# A minibinder for a Lachnospiraceae glycosyltransferase 2-like protein

The target is a glycosyltransferase 2-like domain-containing protein from Lachnospiraceae.

Target sequence: MGIQSCMDNSKSNVKLSVCLLTFNHEKYIRQCMDSFFKQEVDFDMEILVGDDCSTDKTVEILESEYGESINLYKRESNVGLCANMYDLFMKARGEYVFLFSGDDYLYGDDVWKRQVDFLENNNDYFSVSARKLHYNQVKQIFIGGG

Starting binder: QHPPFIILWIRKGLTEKRIRRLARNVGEQVAEKFGLSPEEEAEAERLMAKRLMEVKAELERERRQ

The two are predicted to dock like this:
Amino acid sequence: MGIQSCMDNSKSNVKLSVCLLTFNHEKYIRQCMDSFFKQEVDFDMEILVGDDCSTDKTVEILESEYGESINLYKRESNVGLCANMYDLFMKARGEYVFLFSGDDYLYGDDVWKRQVDFLENNNDYFSVSARKLHYNQVKQIFIGGG
Amino acid sequence: QHPPFIILWIRKGLTEKRIRRLARNVGEQVAEKFGLSPEEEAEAERLMAKRLMEVKAELERERRQ
């Protein structure tokens, strides 16, 4: 189990869709992506990347170093954060959707597993956000139950 | 300061009420990260809610098929 290619025809069995927004993130994108591959999960997942027409090396890095592990959608022009984000939502097939930006990174190896486990064990919640991963597990932002 | 832009949610079983709460939270976090005005934040929230309602309808159609 783990990250699946975006070309996998078993999309309906995907537990987690990671929706990553990128724009001119050449200085950050390796740290971002490397932090994704540190995550230890016991479910199938996919990584969808929406690039908002970067003019630096962001796309080159994504394609050459990570292309086998992601589904990259390159915008023909800069369409802005909201449009880029909503396009990814249409393509996501996971039971859970995780939204992230390419200028950030995950700390630790269990962020995705802990958040998915939380929602699966707490049926009256439907979303979770983290603010300080190394000080808080999932403590502040609960929508629906809290 | 810019808190992490991290949101995870379950895609199935979203009700209209949950969608509006999720859209508000997303709008607030996007506004904080990118410094949006209250008007821009409200518009992002409305668009997110609209989009999530469309996804909900699409999933319901797939189930009925």

Every structure and binding outcome here is a computed prediction, with no affinity measurement behind it.

## The binder's strand and its flanking loops

The first trial puts tyrosine in place of Phe5, a loop residue of the binder that rests against target Leu99. By the model, the variant is less likely to bind than the starting design. Tyr5 lies instead among target Phe98, Phe100, Leu106 and Ala130, while binder Lys33 loses its salt bridge to target Asp103. The added hydroxyl seems to favor a different arrangement, at a cost elsewhere. The starting design remains the template, the best design so far and the base for the next substitution.

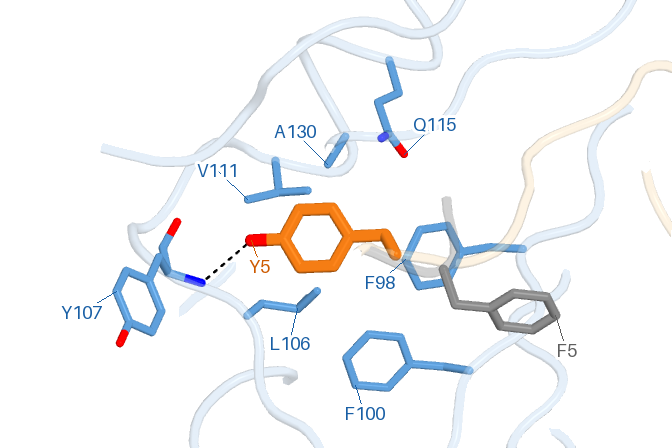
Tyrosine (orange) in place of Phe5 (gray), with the old binder laid onto the new pose and target residues including Phe98, Phe100, Leu106 and Ala130 in blue. Only one of the repeated predictions is pictured each time, with dashes for its possible hydrogen bonds; the description keeps to bonds found in a majority of the models.

Next comes phenylalanine in place of Leu8, on the binder's strand. The leucine sits among target Phe98, Gln115, Leu119 and Val128, and its backbone hydrogen-bonds to that of Val128. Predicted binding becomes less likely, so the leucine stays. Phe8 meets target Phe89, Val97 and Ser127, the partners that binder Trp9 has in the template. This suggests that the ring fits the leucine's site poorly and the strand slips out of register.

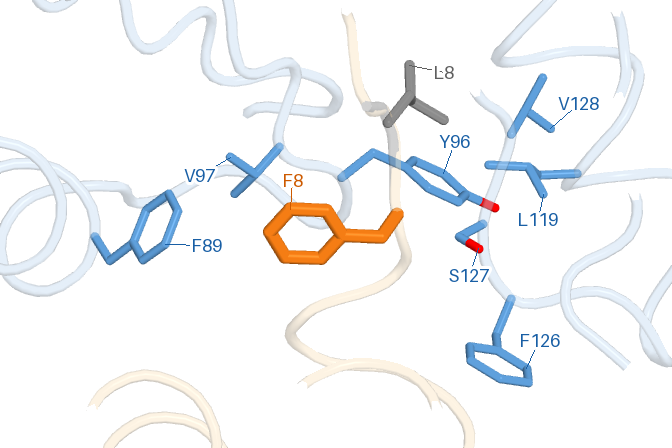
Phenylalanine in place of Leu8, with target Phe89, Val97, Leu119, Ser127 and Val128.

Just past the strand, a trial places glutamate where the binder has Arg11. The arginine hydrogen-bonds to the backbone of target Arg93 and Gly94, lies against Arg93 and Val97, and pairs backbone to backbone with Glu95. The model finds this variant far less likely to bind and cannot place it with confidence. Arginine can donate hydrogen bonds to backbone carbonyls, whereas a glutamate side chain cannot, and it would also bring negative charge near target Glu95. Arg11 is retained.

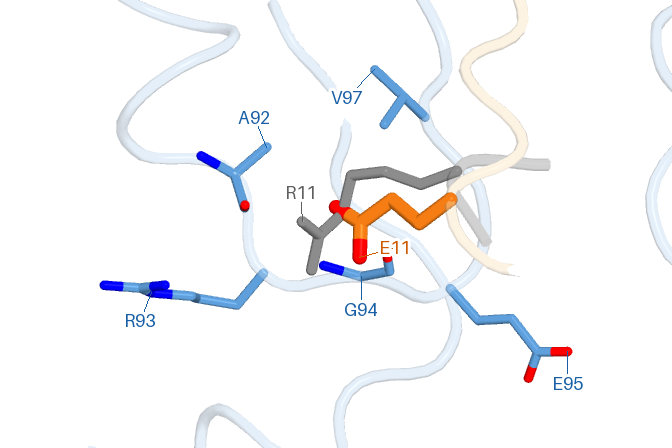
Glutamate in place of Arg11, laid onto the earlier design's pose beside target Arg93, Gly94, Glu95 and Val97.

Back on the strand, lysine in place of Leu8 brings a charge to the site lined by target Phe98, Leu119 and Val128. This design is less likely to bind, by the model, and is set aside. The pose shifts, and Lys8 takes up target Tyr96 and a backbone bond to Phe126, previously the partners of binder Ile10. The strand probably slides because burying a charge in the leucine's greasy site is costly.

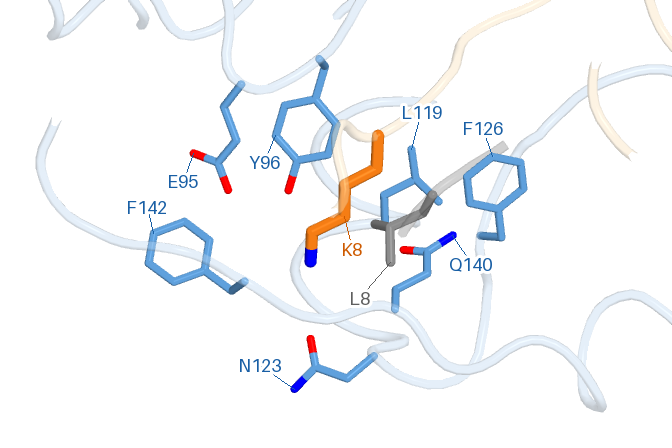
Lysine in place of Leu8, with the old binder laid onto the new pose, near target Tyr96, Leu119 and Phe126.

The following trial uses tryptophan in place of Ile6, a strand residue touching target Phe98 and Phe100. The model rates the result much more likely to bind, and it becomes the template. Trp6 keeps both aromatic neighbors, reaches target Gln115, Val128, Ser129 and Ala130, and forms a backbone hydrogen bond with Ala130. Nearby, binder Leu8 gains contact with target Val116. The broad indole ring apparently fills space that isoleucine leaves open, helping to seat the strand.

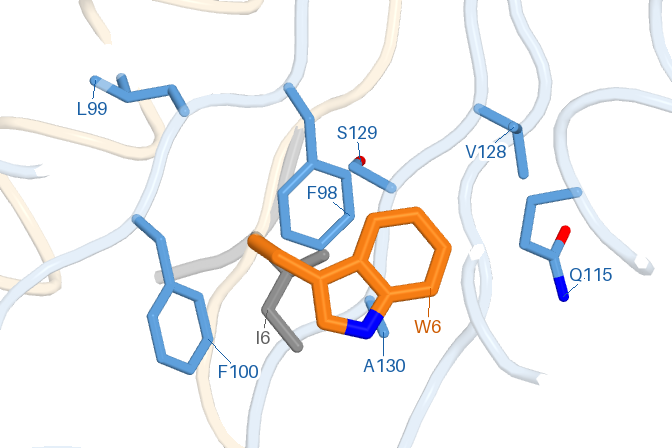
Tryptophan in place of Ile6, among target Phe98, Phe100, Gln115, Val128, Ser129 and Ala130.

In the binder's N-terminal loop, histidine goes in place of Pro3, which has no consistent contact with the target. Binding is now more likely, by the model, and His3 joins Trp6 in the template. The histidine lies against target Lys132, which binder Glu32 now touches too. The gain may come from this added contact, or from the freedom the backbone acquires without a proline.

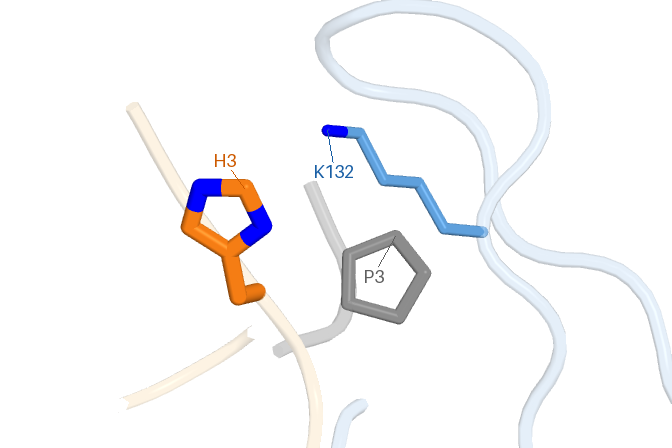
Histidine in place of Pro3 beside target Lys132, with the old binder laid onto the new pose.

## Where the strand meets the binder's helices

Phenylalanine in place of Trp9 shrinks a strand side chain that touches target Phe89, Val97 and Ser127. The prediction is a design less likely to bind, so Trp9 stays. Phe9 holds those contacts and the backbone bond to Val97, and adds target Phe126, so its own contacts do not explain the drop. Small losses elsewhere may matter, including the hydrogen bond from binder Leu8 to target Ser127.

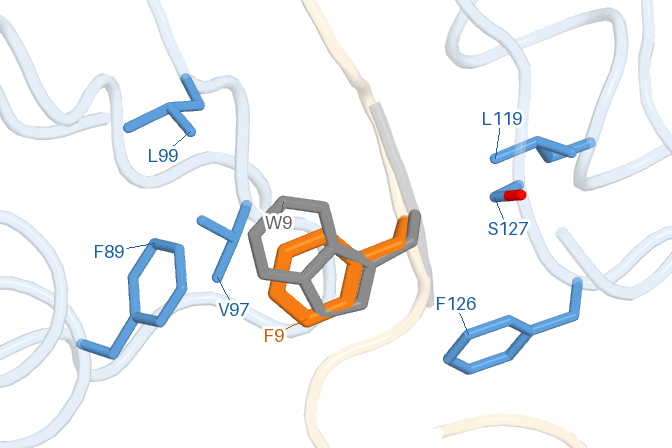
Phenylalanine in place of Trp9, with target Phe89, Val97, Phe126 and Ser127.

On the binder's second helix, a trial sets isoleucine in place of Leu47, which touches target Cys82. The modelled likelihood of binding is about the same, and the template keeps its leucine. Ile47 also touches Cys82, as might be expected of a side chain so similar in size and hydrophobicity.

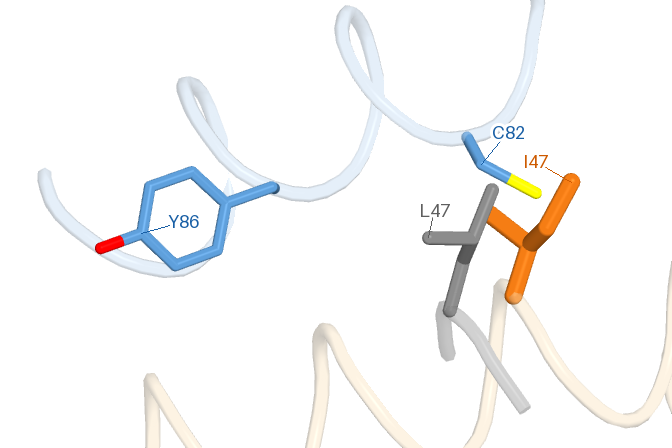
Isoleucine in place of Leu47, near target Cys82 and Tyr86.

Glutamate in place of Trp9 puts an acid where the ring meets target Phe89, Val97 and Ser127. By the model, this binder is far less likely to bind, and no reliable complex emerges. The probable reason is that glutamate removes a broad nonpolar surface and leaves a charge against hydrophobic residues. The substitution is dropped.

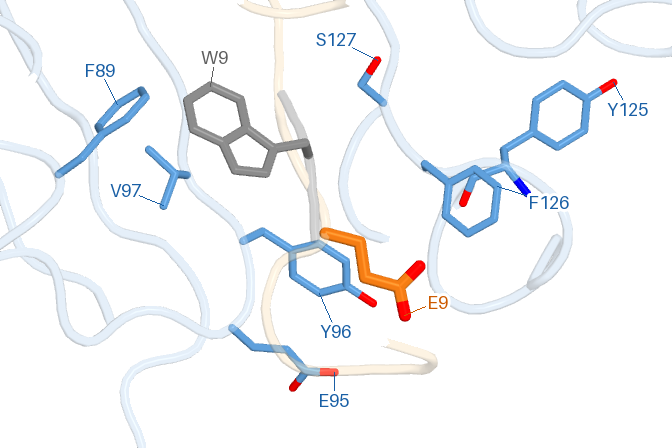
Glutamate in place of Trp9, with target Phe89, Val97 and Ser127.

The binder's first helix carries a salt bridge to target Asp103, and the next trial puts glutamate in place of Lys33, the residue that makes it. Predicted binding becomes much less likely. Glu33 sits close to Asp103, so an attraction has presumably turned into a repulsion, and binder Glu32 also loses touch with target Lys132. The lysine is kept.

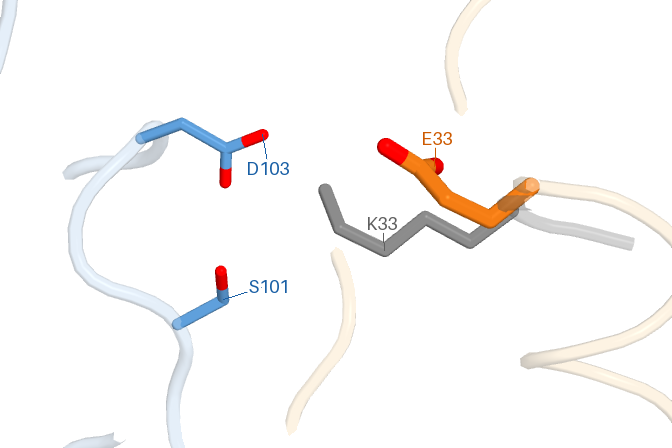
Glutamate in place of Lys33, near target Ser101 and Asp103.

With alanine in place of Leu8, the strand has only a methyl group where leucine reaches target Phe98, Gln115, Val116, Leu119 and Val128. The model judges the variant far less likely to bind, and the template stands. Ala8 preserves the backbone bond to Val128, but of that lining it touches only Phe98, probably leaving a cavity. Taken with phenylalanine and lysine, this points to a site that selects for both size and hydrophobicity.

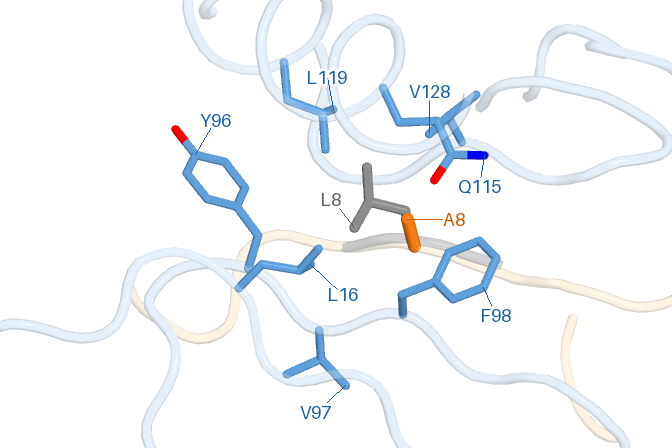
Alanine in place of Leu8, with target Phe98, Gln115, Leu119 and Val128.

Another trial on the binder's first helix has tryptophan in place of Arg18. The arginine lies against target Phe126 and Gly146 and hydrogen-bonds to the backbone of Gly145. The design comes out less likely to bind, by the model, and is not carried forward. Trp18 touches Phe126 and Gly145 but makes no such hydrogen bond. A flexible donor seems to suit the end of the target chain better than a rigid ring does.

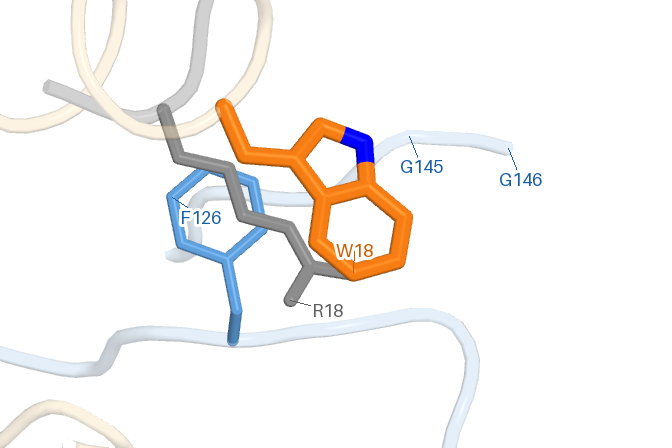
Tryptophan in place of Arg18, beside target Phe126, Gly145 and Gly146.

Tyrosine in place of Ile7 alters a strand residue that touches target Leu99 and Ser129 and pairs with the backbone of Leu99. This one is much less likely to bind in the model, so Ile7 remains. Tyr7 keeps the backbone pairing and the Ser129 contact, but its side chain no longer nestles against Leu99, and neighboring Leu8 loses its hydrogen bond to target Ser127. A compact, branched side chain probably fits here better than a long ring with a polar tip.

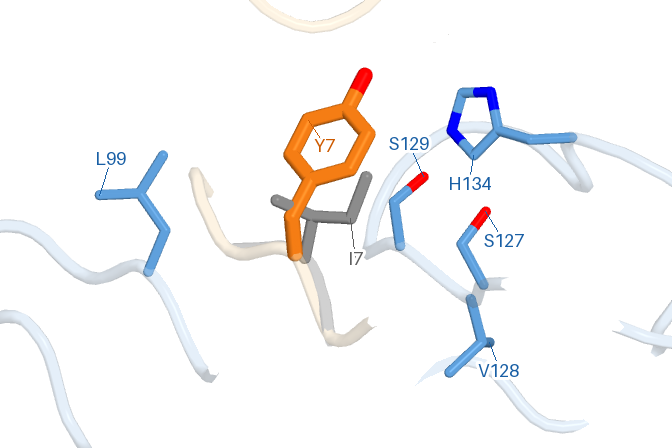
Tyrosine in place of Ile7, with target Leu99, Ser127, Val128 and Ser129.

## Around target Tyr86 and Phe89, and the binder's N-terminal loop

On the binder's second helix, phenylalanine goes in place of Arg51, which rests on target Tyr86. The model considers the variant more likely to bind, making it the new template, with His3, Trp6 and Phe51. The new ring touches Tyr86, Phe89 and Met90 along a target helix. That aromatic and sulfur-containing surface plausibly suits a nonpolar ring better than a charged side chain.

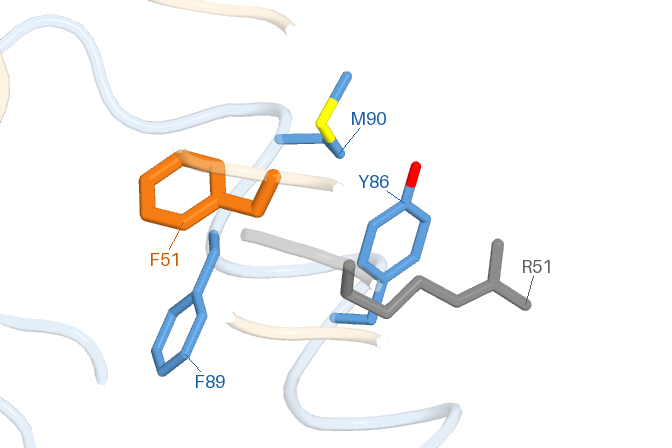
Phenylalanine in place of Arg51, against target Tyr86, Phe89 and Met90.

Phenylalanine in place of Trp9 is now tried on this template, where the tryptophan touches target Phe89, Val97, Leu99 and Ser127. The predicted chance of binding is essentially unchanged, and Trp9 is kept. Phe9 gives up Leu99 but holds the others. The same substitution was unfavorable before Phe51 arrived, and since Phe51 also covers target Phe89, it may make the larger ring less necessary. A substitution's effect can depend on the rest of the binder.

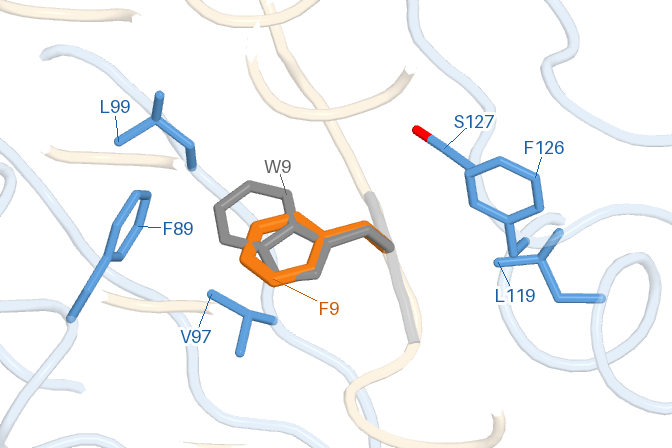
Phenylalanine in place of Trp9 in the Phe51 design, with target Phe89, Val97, Leu99 and Ser127.

In the binder's N-terminal loop, a trial puts leucine in place of Pro4, which lies against target Tyr107. By the model, binding is far less likely, and the proline stays. Leu4 only grazes target Phe100 and Asp104, and binder His3 loses contact with target Asn136. Proline's rigid ring may both sit well against the tyrosine and hold the loop in position.

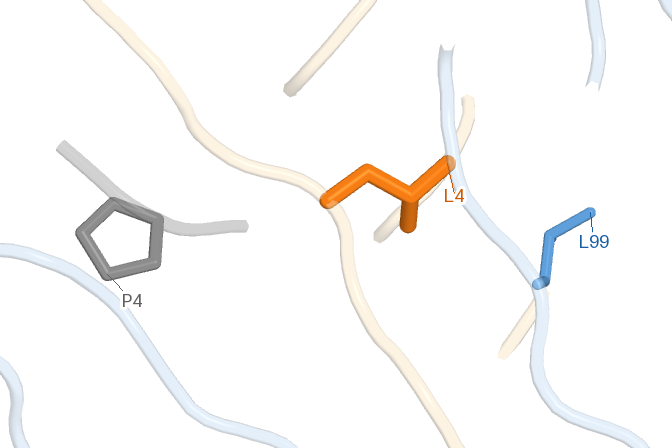
Leucine in place of Pro4, with the old binder laid onto the new pose and target Leu99 drawn.

Alanine in place of Leu47 shortens a binder side chain that, in this template, touches both target Cys82 and Tyr86. The variant is much less likely to bind, by the model, and is discarded. Ala47 still reaches Cys82 but not Tyr86. Isoleucine was tolerated earlier while touching only Cys82, so the loss of hydrophobic bulk is a likelier explanation than that particular contact.

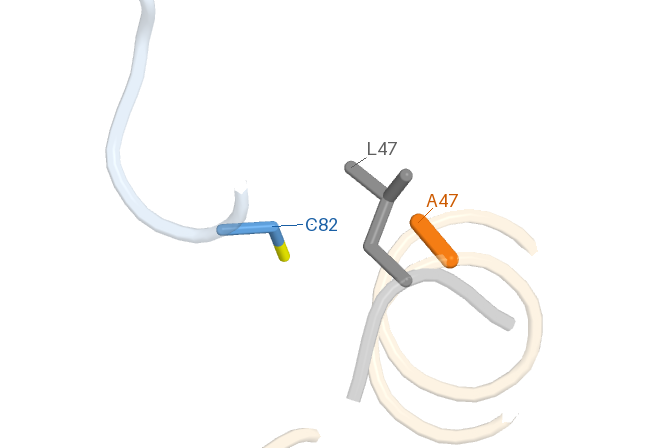
Alanine in place of Leu47 beside target Cys82, with the old binder laid onto the new pose.

## The whole interface

The best design carries histidine in place of Pro3, tryptophan in place of Ile6 and phenylalanine in place of Arg51. By the model, it is far more likely to bind than the starting design, and its interface is predicted with confidence.

Final binder: QHHPFWILWIRKGLTEKRIRRLARNVGEQVAEKFGLSPEEEAEAERLMAKFLMEVKAELERERRQ

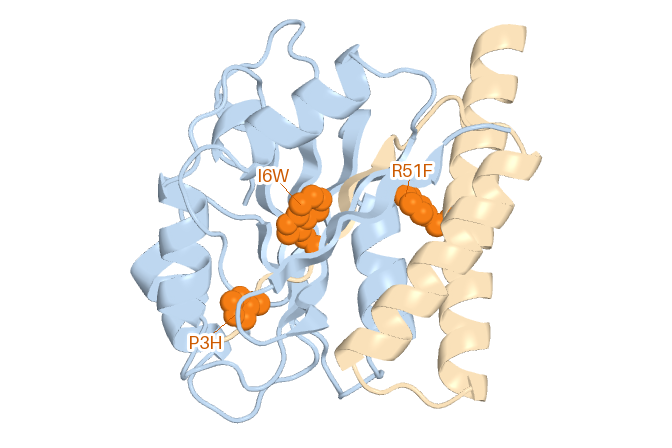
The final complex, with the target pale blue, the binder pale orange and the side chains that differ from the start as orange spheres.

The predictions favor a binder whose strand pairs with the target's backbone on both sides, along Glu95 to Leu99 and Phe126 to Ala130. On that strand they favor tryptophan at position 6 against target Phe98 and Phe100, a compact isoleucine at 7, a snug leucine at 8 and an aromatic ring at 9. Against the target helix bearing Cys82, Tyr86, Phe89 and Met90, they prefer leucine-sized bulk at binder position 47 and phenylalanine at 51.

Around this core, the model favors binder Arg11 and Arg18 as donors to the target's backbone, and Lys33 opposite target Asp103 and Asp104. In the binder's N-terminal loop it prefers His3, Pro4 and Phe5. The predictions argue against charges at binder positions 8 and 9, acids at 11 and 33, alanine at 8 and 47, and bulky rings at 7, 8 and 18.